The target is a YopX protein domain-containing protein: MKIENIKFKAKRLDNGEWVGGSLTYSQGTAFIHRKESDEDDRCYLTPYEVIPETVCQFTGIMDEDCNEIWEGDIVRDTEDLIGIDNLYEVVYIEEEGNFAFKSLDKVDNYEPFVNLFNACVVGNKFDKEK

The starting design is a 68-residue minibinder: GLHPEQFSSVAEMAAAFKQMYRRIKARALEALAQGEDEEEVIAEFRRQVEELKQYSSALHREWLRANQ

Computed backbone of the complex, before any changes:
């Protein structure tokens, strides 16, 4: 995997907002270190404590709208010509060491990333949207 | 055909299969535009997409083994 695709996001503990960067995790405590710059173009890694359960990894794959697909994302895949929308959650499968789309409509149904041809990210499971 | 060693990432593989899908879709849309029966065109489209998914899933599994 390319090093630029090894990145994480999570909800900040202090305000619940997403922050993306490099993950450090030890004994139940998680931080995301985000690269930030000042007026003089000096770069700093700013640590943000995050809610460990909200840590999501970038999959390395973009959706149809060129949005990054992240672990925990909710993805809509439309069956062309039929017009049926299928909803999935992006999950990591430990036994395979890979990401997959877990159906939200069918019990115990998973699709590999190569099989969703019209995927569009519509949310993330840690966002409480209607 | 396609071989697992052609691809350096799942993203490259997905792009290749997406291109094959687009050709299947274009064929179906052309058939509809030429006045072929809608139900028959959709049935053939679904058959070809399912065949592609079986092929892509198999190649993806081979790629994962080769890159473990």
């Amino acid at each position: 995997m390319k090093i630029e695709n090894i990145k994480f996001k999570a909800k900040r503990l202090d305000n619940g907002e997403w922050v993306g960067g490099s993950l450090t995790y030890s004994q139940g405590t998680a931080f995301i270190h985000r690269k930030e710059s000042d007026e003089d173009d000096r770069c700093y890694l700013t640590p943000y404590e995050v809610i460990p359960e909200t840590v999501c990894q970038f999959t390395g794959i973009m959706d149809e709208d060129c949005n990054e697909i992240w672990e925990g994302d909710i993805v809509r895949d439309t069956e062309d010509l039929i017009g049926i929308d299928n909803l999935y959650e992006v999950v990591y499968i430990e036994e395979e060491g890979n990401f997959a789309f877990k159906s939200l409509d069918k019990v115990d149904n998973y699709e590999p990333f190569v099989n969703l041809f019209n995927a569009c990210v519509v949310g993330n499971k840690f966002d409480k949207e209607k | 055909g396609l071989h697992p060693e052609q691809f350096s990432s799942v993203a490259e593989m997905a792009a290749a299969f997406k291109q094959m899908y687009r050709r299947i879709k274009a064929r179906a849309l052309e058939a509809l535009a030429q006045g072929e029966d809608e139900e028959e065109v959709i049935a053939e489209f679904r058959r070809q997409v399912e065949e592609l998914k079986q092929y892509s899933s198999a190649l993806h599994r081979e790629w994962l083994r080769a890159n473990q």

The binder lays two helices across a site that mixes greasy and polar chemistry. The target offers hydrophobic side chains at L81, I82, F113, V114 and F117, acids at E64, E79 and D80, and amides at N98, N115 and N118. All structures and binding changes here are computed, and none has been checked by measurement.

Each variant is compared with the parent sequence, the best design up to that point.

## Variant 1: both helices

What do Y21→I, R46→Q and S56→P do together? The binder's Y21 hydrogen-bonds to target D80 and N118 and rests on F117. R46 touches target I82, and S56 hydrogen-bonds to target N115.

Prediction: A large loss of binding. Hydrophobic contacts survive at all three positions, but those hydrogen bonds disappear. Proline probably also strains the second helix.

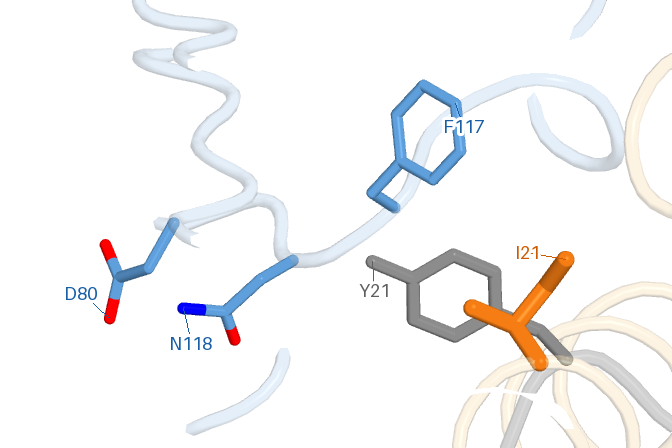
Y21→I near target D80, F117 and N118, with the old side chain gray, the new one orange and target residues blue. The close-ups each come from a single predicted structure, whose polar contacts are dashed; the discussion ignores those that don't recur across predictions.

## Variant 2: the first helix

How does Y21→F fare alongside A28→M? Y21 bonds to target D80 and N118 through its hydroxyl, while A28 only grazes target L81.

Prediction: Computed binding drops sharply, and the model finds no reliable placement for the binder. The missing hydroxyl or the bulkier methionine could be responsible.

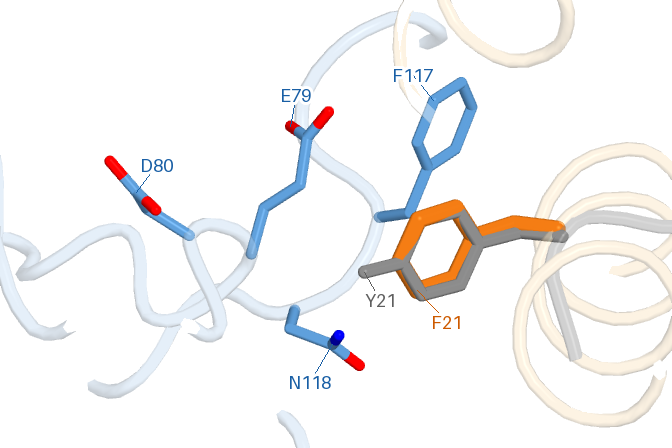
Y21→F with target E79, D80, F117 and N118.

## Variant 3: the second helix

What follows from I42→G and H60→K? I42 brushes target L81 and I82. H60 hydrogen-bonds to target N98 and lies against V114.

Prediction: Binding is expected to weaken. The new lysine touches target P112 and V114 but makes no bond to N98, and binder Y21 loses hold of target D80. Glycine may also loosen the helix.

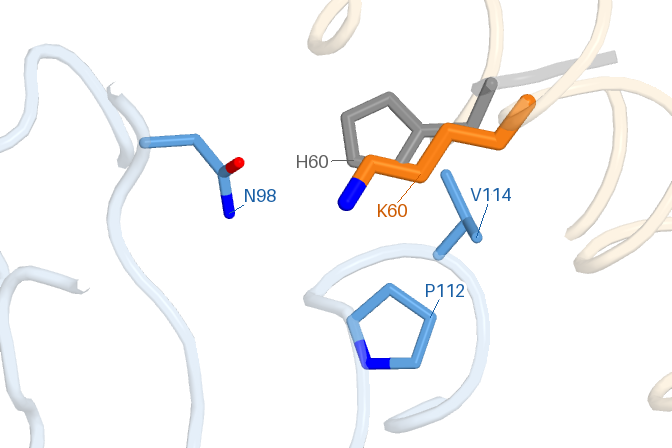
H60→K with target N98, P112 and V114.

## Variant 4: a valine and a tyrosine

Do A11→V and F17→Y matter? A11 sits at the fringe, by target G60 and I61, and F17 leans on target V114.

Prediction: Computed binding is essentially unchanged. The valine stays peripheral and the tyrosine keeps the V114 contact, so the extra hydroxyl seems tolerated without finding a partner.

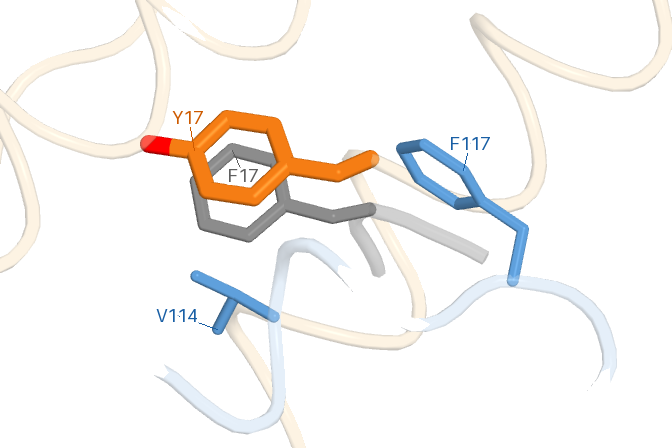
F17→Y with target V114 and F117.

## Variant 5: longer side chains

What about F45→Y with S56→K? F45 sits against target D80 and L81. S56 touches target V114 and hydrogen-bonds to N115.

Prediction: Predicted binding is greatly reduced, and the binder's position becomes uncertain. Lysine may be too long for the space serine fills, though the tyrosine could share the blame.

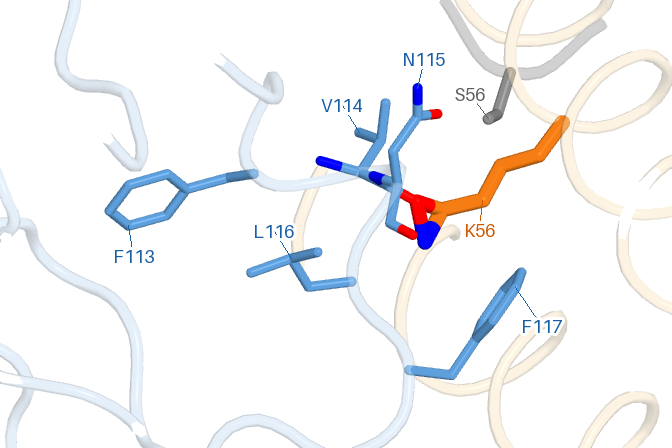
S56→K with target F113, V114, N115, L116 and F117.

## Variant 6: around target F117

How do Y21→F, K53→W and S57→P combine? Y21 and K53 both contact target F117. Y21 also bonds to target D80 and N118, while K53 touches target N115 and S57 hydrogen-bonds to it.

Prediction: A large predicted loss, with no trustworthy complex to inspect. Two hydroxyls go, a bulky ring arrives and proline enters a helix, any of which might be costly.

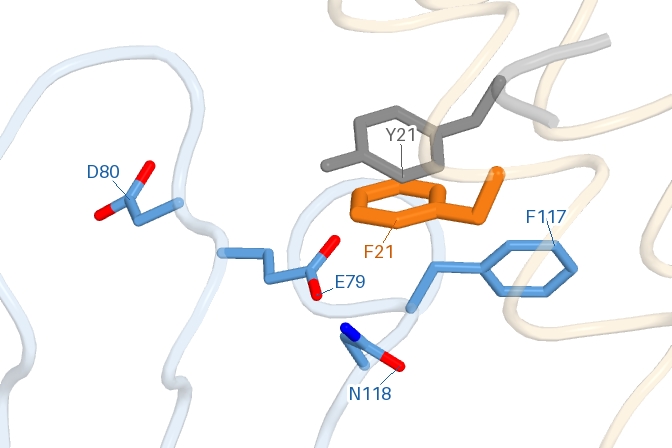
Y21→F with target E79, D80, F117 and N118.

## Variant 7: positions 11 and 46

What comes of A11→L and R46→Y? A11 makes glancing contact with target G60 and I61, and R46 rests on target I82.

Prediction: Computed binding holds about level. The tyrosine keeps I82 and adds a hydrogen bond to target E79, while binder Y21 loses its bonds to target D80 and N118. These changes may offset each other.

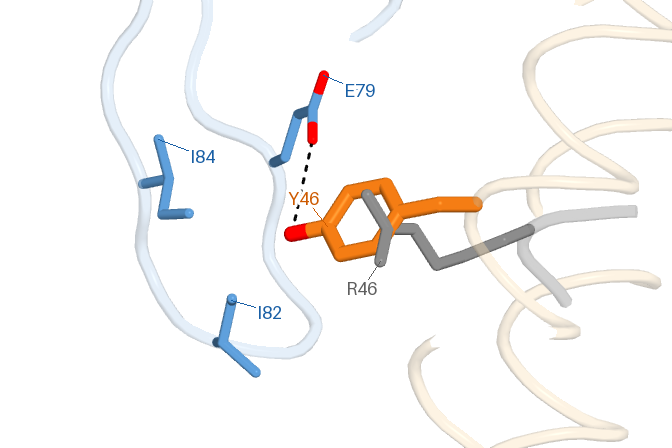
R46→Y with target E79, I82 and I84.

## Variant 8: an arginine and a phenylalanine

What happens with K25→R and H60→F? K25 forms a salt bridge with target D80. H60 bonds to target N98 and touches V114.

Prediction: Predicted binding is improved, and this becomes the parent sequence. R25 pairs with target E79 and lies along L81, and binder Y21 also switches from D80 to E79. F60 gives up the hydrogen bond but covers target N98 and V114. Arginine's longer reach and phenylalanine's greasier ring may both help, though neither is tested alone.

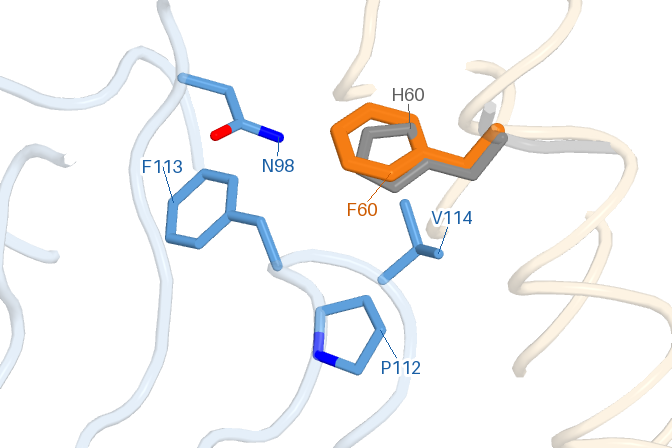
H60→F with target N98, P112, F113 and V114.

## Variant 9: the charges

What is the effect of K18→E, R25→G and R46→E? K18 and R25 form salt bridges with target E64 and E79, respectively. R46 touches target I82 and bonds to its backbone.

Prediction: Computed binding goes down steeply, and no dependable binding arrangement emerges. Removing three positive charges and adding two negative ones probably sets up repulsion with this acidic site.

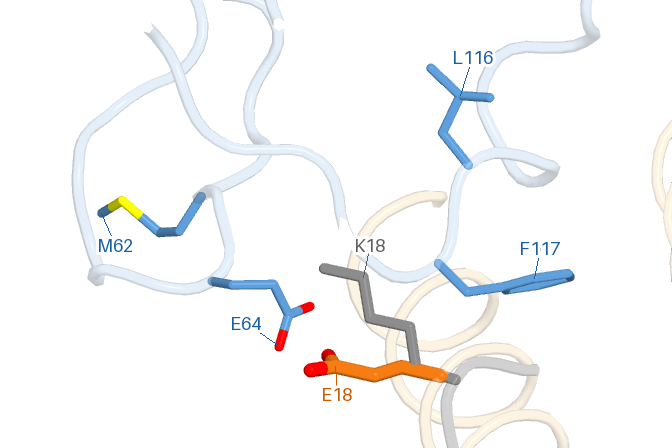
K18→E, overlaid on the parent's pose, with target M62, E64, L116 and F117.

## Variant 10: a phenylalanine and two acids

Where do Y21→F, S57→D and L64→E lead? Y21 now hydrogen-bonds to target E79 and N118. S57 skims target P112 and N115, and L64 rests on target N98.

Prediction: The substitutions are predicted to weaken binding. The binder's new E64 hydrogen-bonds to target N98 and its D57 touches target P112, but F21 can only pack. The lost hydroxyl and the added negative charge are both plausible causes.

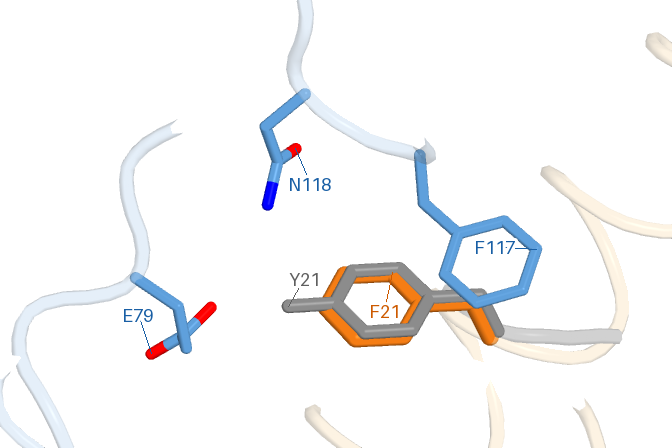
Y21→F with target E79, F117 and N118.

## Variant 11: two conservative swaps

How about Y21→F with L29→M? Y21 bonds to target E79 and N118, and L29 contacts target L81.

Prediction: Computed binding goes down. M29 still reaches L81, though binder R25 no longer does, and F21 keeps target F117 but forms no hydrogen bonds. Every Y21→F variant so far is a predicted loss, which suggests the hydroxyl is useful, although other substitutions always accompany it.

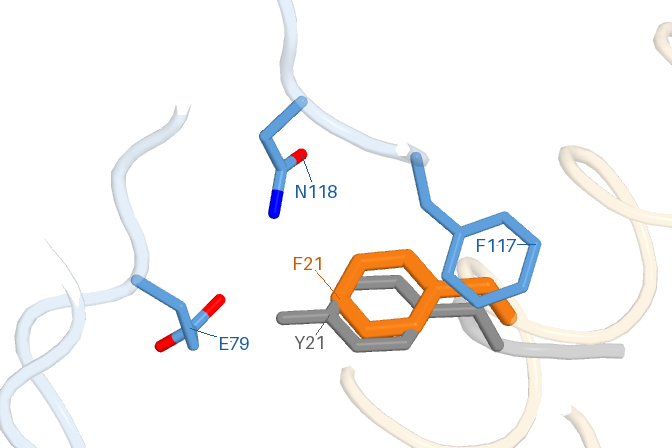
Y21→F beside target E79, F117 and N118.

## Variant 12: the periphery

What do H3→S, A14→S and A66→L change? Neither H3, in a loop, nor A66 makes lasting contact with the target. A14 just reaches target I61 and V114.

Prediction: A gain in predicted binding, making this the new parent sequence. S14 settles against target F113, while S3 and L66 stay out of the interface. Binder Y21 gains packing on target E79 but lets go of N118. A closer fit at F113 may help, but the contacts do not clearly explain the gain.

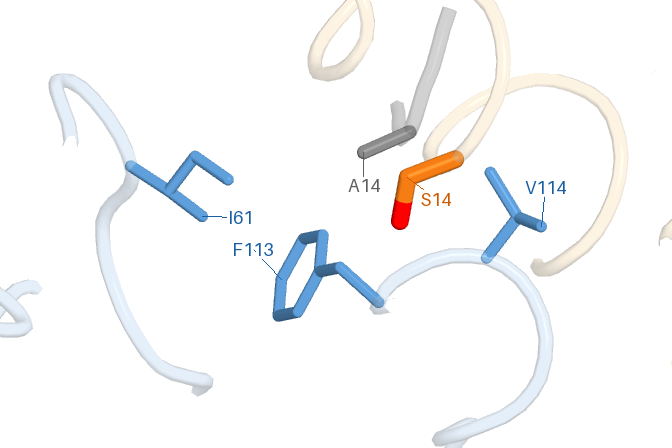
A14→S with target I61, F113 and V114.

## Variant 13: around target L81

What results from L29→W and F45→K? L29 touches target L81, and F45 spans target E79, L81 and I82.

Prediction: Binding is expected to fall a long way. W29 keeps L81, and K45 forms a salt bridge with target D80, but it leaves E79 and I82. Binder Y21 also abandons E79. A new charge pair apparently cannot replace the ring's broad packing, though tryptophan's bulk may contribute.

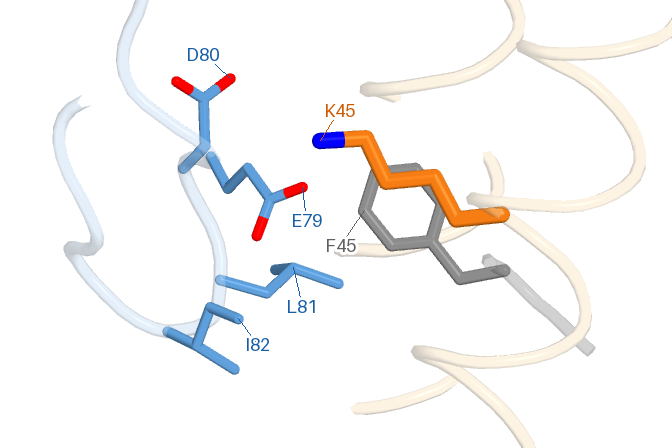
F45→K with target E79, D80, L81 and I82.

## Variant 14: along the second helix

Do I42→L, R46→Y and L52→I make a difference? I42 lightly contacts target L81 and I82, R46 lies on I82, and L52 meets target F117.

Prediction: Predicted binding stays about the same. L42 sits more firmly on L81 and I82, while Y46 and I52 keep the existing contacts. These positions seem to accept other sizeable side chains.

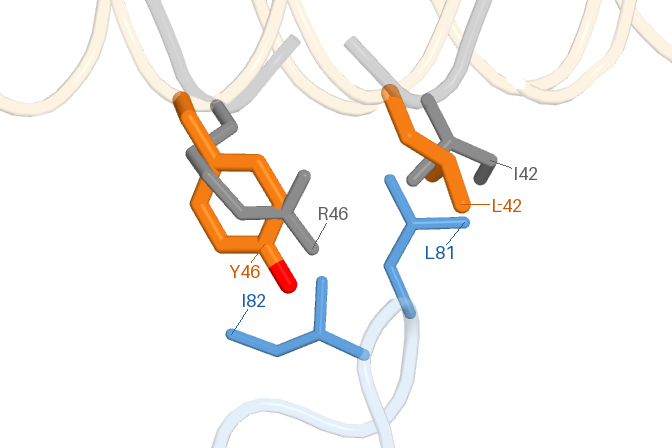
I42→L and R46→Y with target L81 and I82.

## Variant 15: smaller side chains

What do F45→S, K53→G and L64→A bring? F45 covers target E79, L81 and I82. K53 lies across target N115 and F117, and L64 touches target N98.

Prediction: Computed binding is much reduced. S45 and G53 hardly reach the target, and A64 has no stable contact. Losing packing in three places at once is the likely reason.

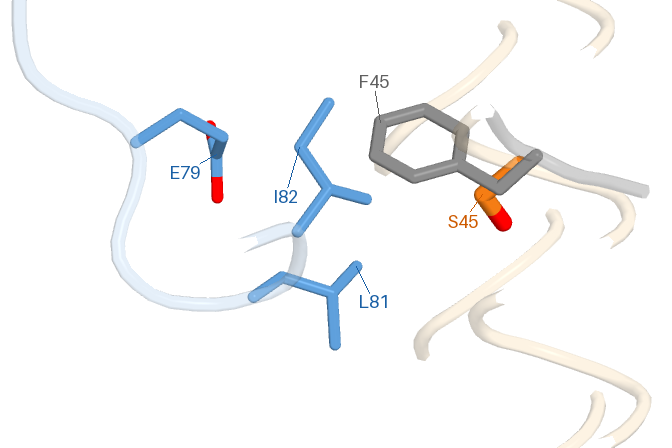
F45→S with target E79, L81 and I82.

## Variant 16: two aromatic positions

How does the design respond to Y21→P and F45→M? Y21 bonds to target E79 and rests on F117, while F45 contacts target E79, L81 and I82.

Prediction: A large loss is computed, and the model cannot place the binder with confidence. Both rings beside E79 are gone, and proline probably distorts the first helix.

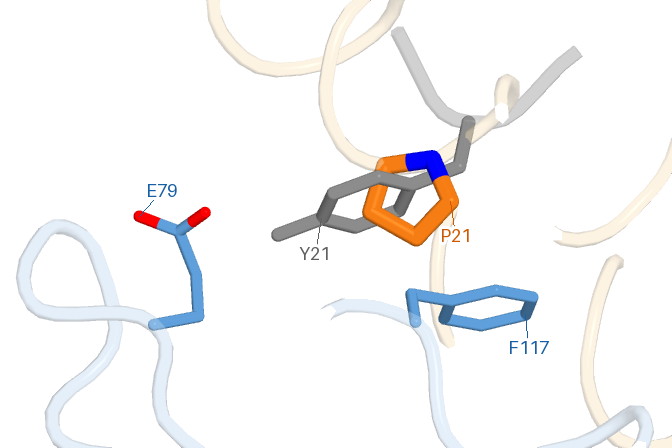
Y21→P, overlaid on the parent's pose, with target E79 and F117.

## Variant 17: polar groups

What is the result of I42→K, F45→Y and K53→R? I42 grazes target L81 and I82, F45 packs against those two and E79, and K53 touches target N115 and F117.

Prediction: Predicted binding is reduced. K42 touches I82, Y45 hydrogen-bonds to E79, and R53 forms salt bridges with target D77 and E79. However, binder Y21 loses E79 and S14 loses target F113. The new polar contacts may be displacing existing ones.

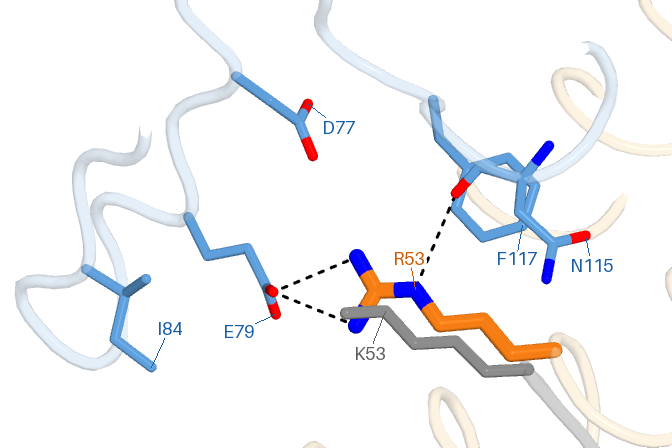
K53→R with target D77, E79, I84, N115 and F117.

## The overall best

Variant 12 is the best design, with a confidently modelled interface and a large predicted gain over the start. It carries H3→S, A14→S, K25→R, H60→F and A66→L: GLSPEQFSSVAEMSAAFKQMYRRIRARALEALAQGEDEEEVIAEFRRQVEELKQYSSALFREWLRLNQ

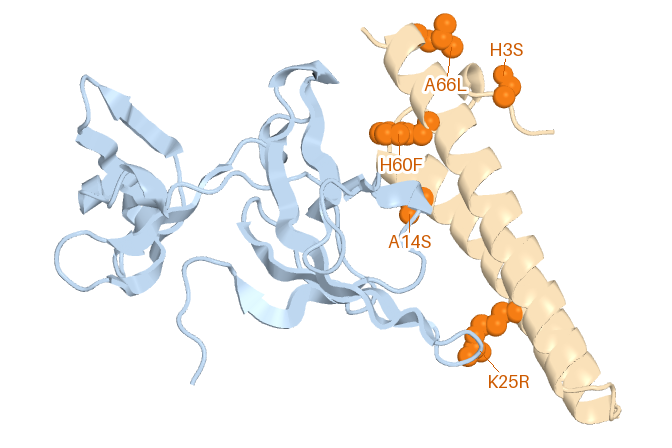
The final complex, with the target pale blue, the binder pale orange and side chains that differ from the start as orange spheres.

## What this target wants

Since the substitutions come in groups, these preferences are inferences. On the binder's first helix, the predictions favor positive side chains facing the acids, with K18 and R22 at target E64 and R25 at target E79. They favor tyrosine at 21, whose ring meets target F117 while its hydroxyl bonds to E79. Binder V10 and S14 fit against target F113, and an aromatic ring at 17 covers target V114.

On the second helix, they favor phenylalanine at 45, against target L81 and I82, and at 60, against target P112 and V114. Binder L52 and K53 supply bulk over target F117, small polar S56 and S57 bond to target N115, and L64 rests on target N98. Positions 11, 42 and 46 appear more forgiving.

The predictions argue against proline or glycine within the helices, acids in place of the positive residues, and trimming the side chains that pack. Every variant that replaces Y21 or F45 is a predicted loss, even when it adds salt bridges or hydrogen bonds.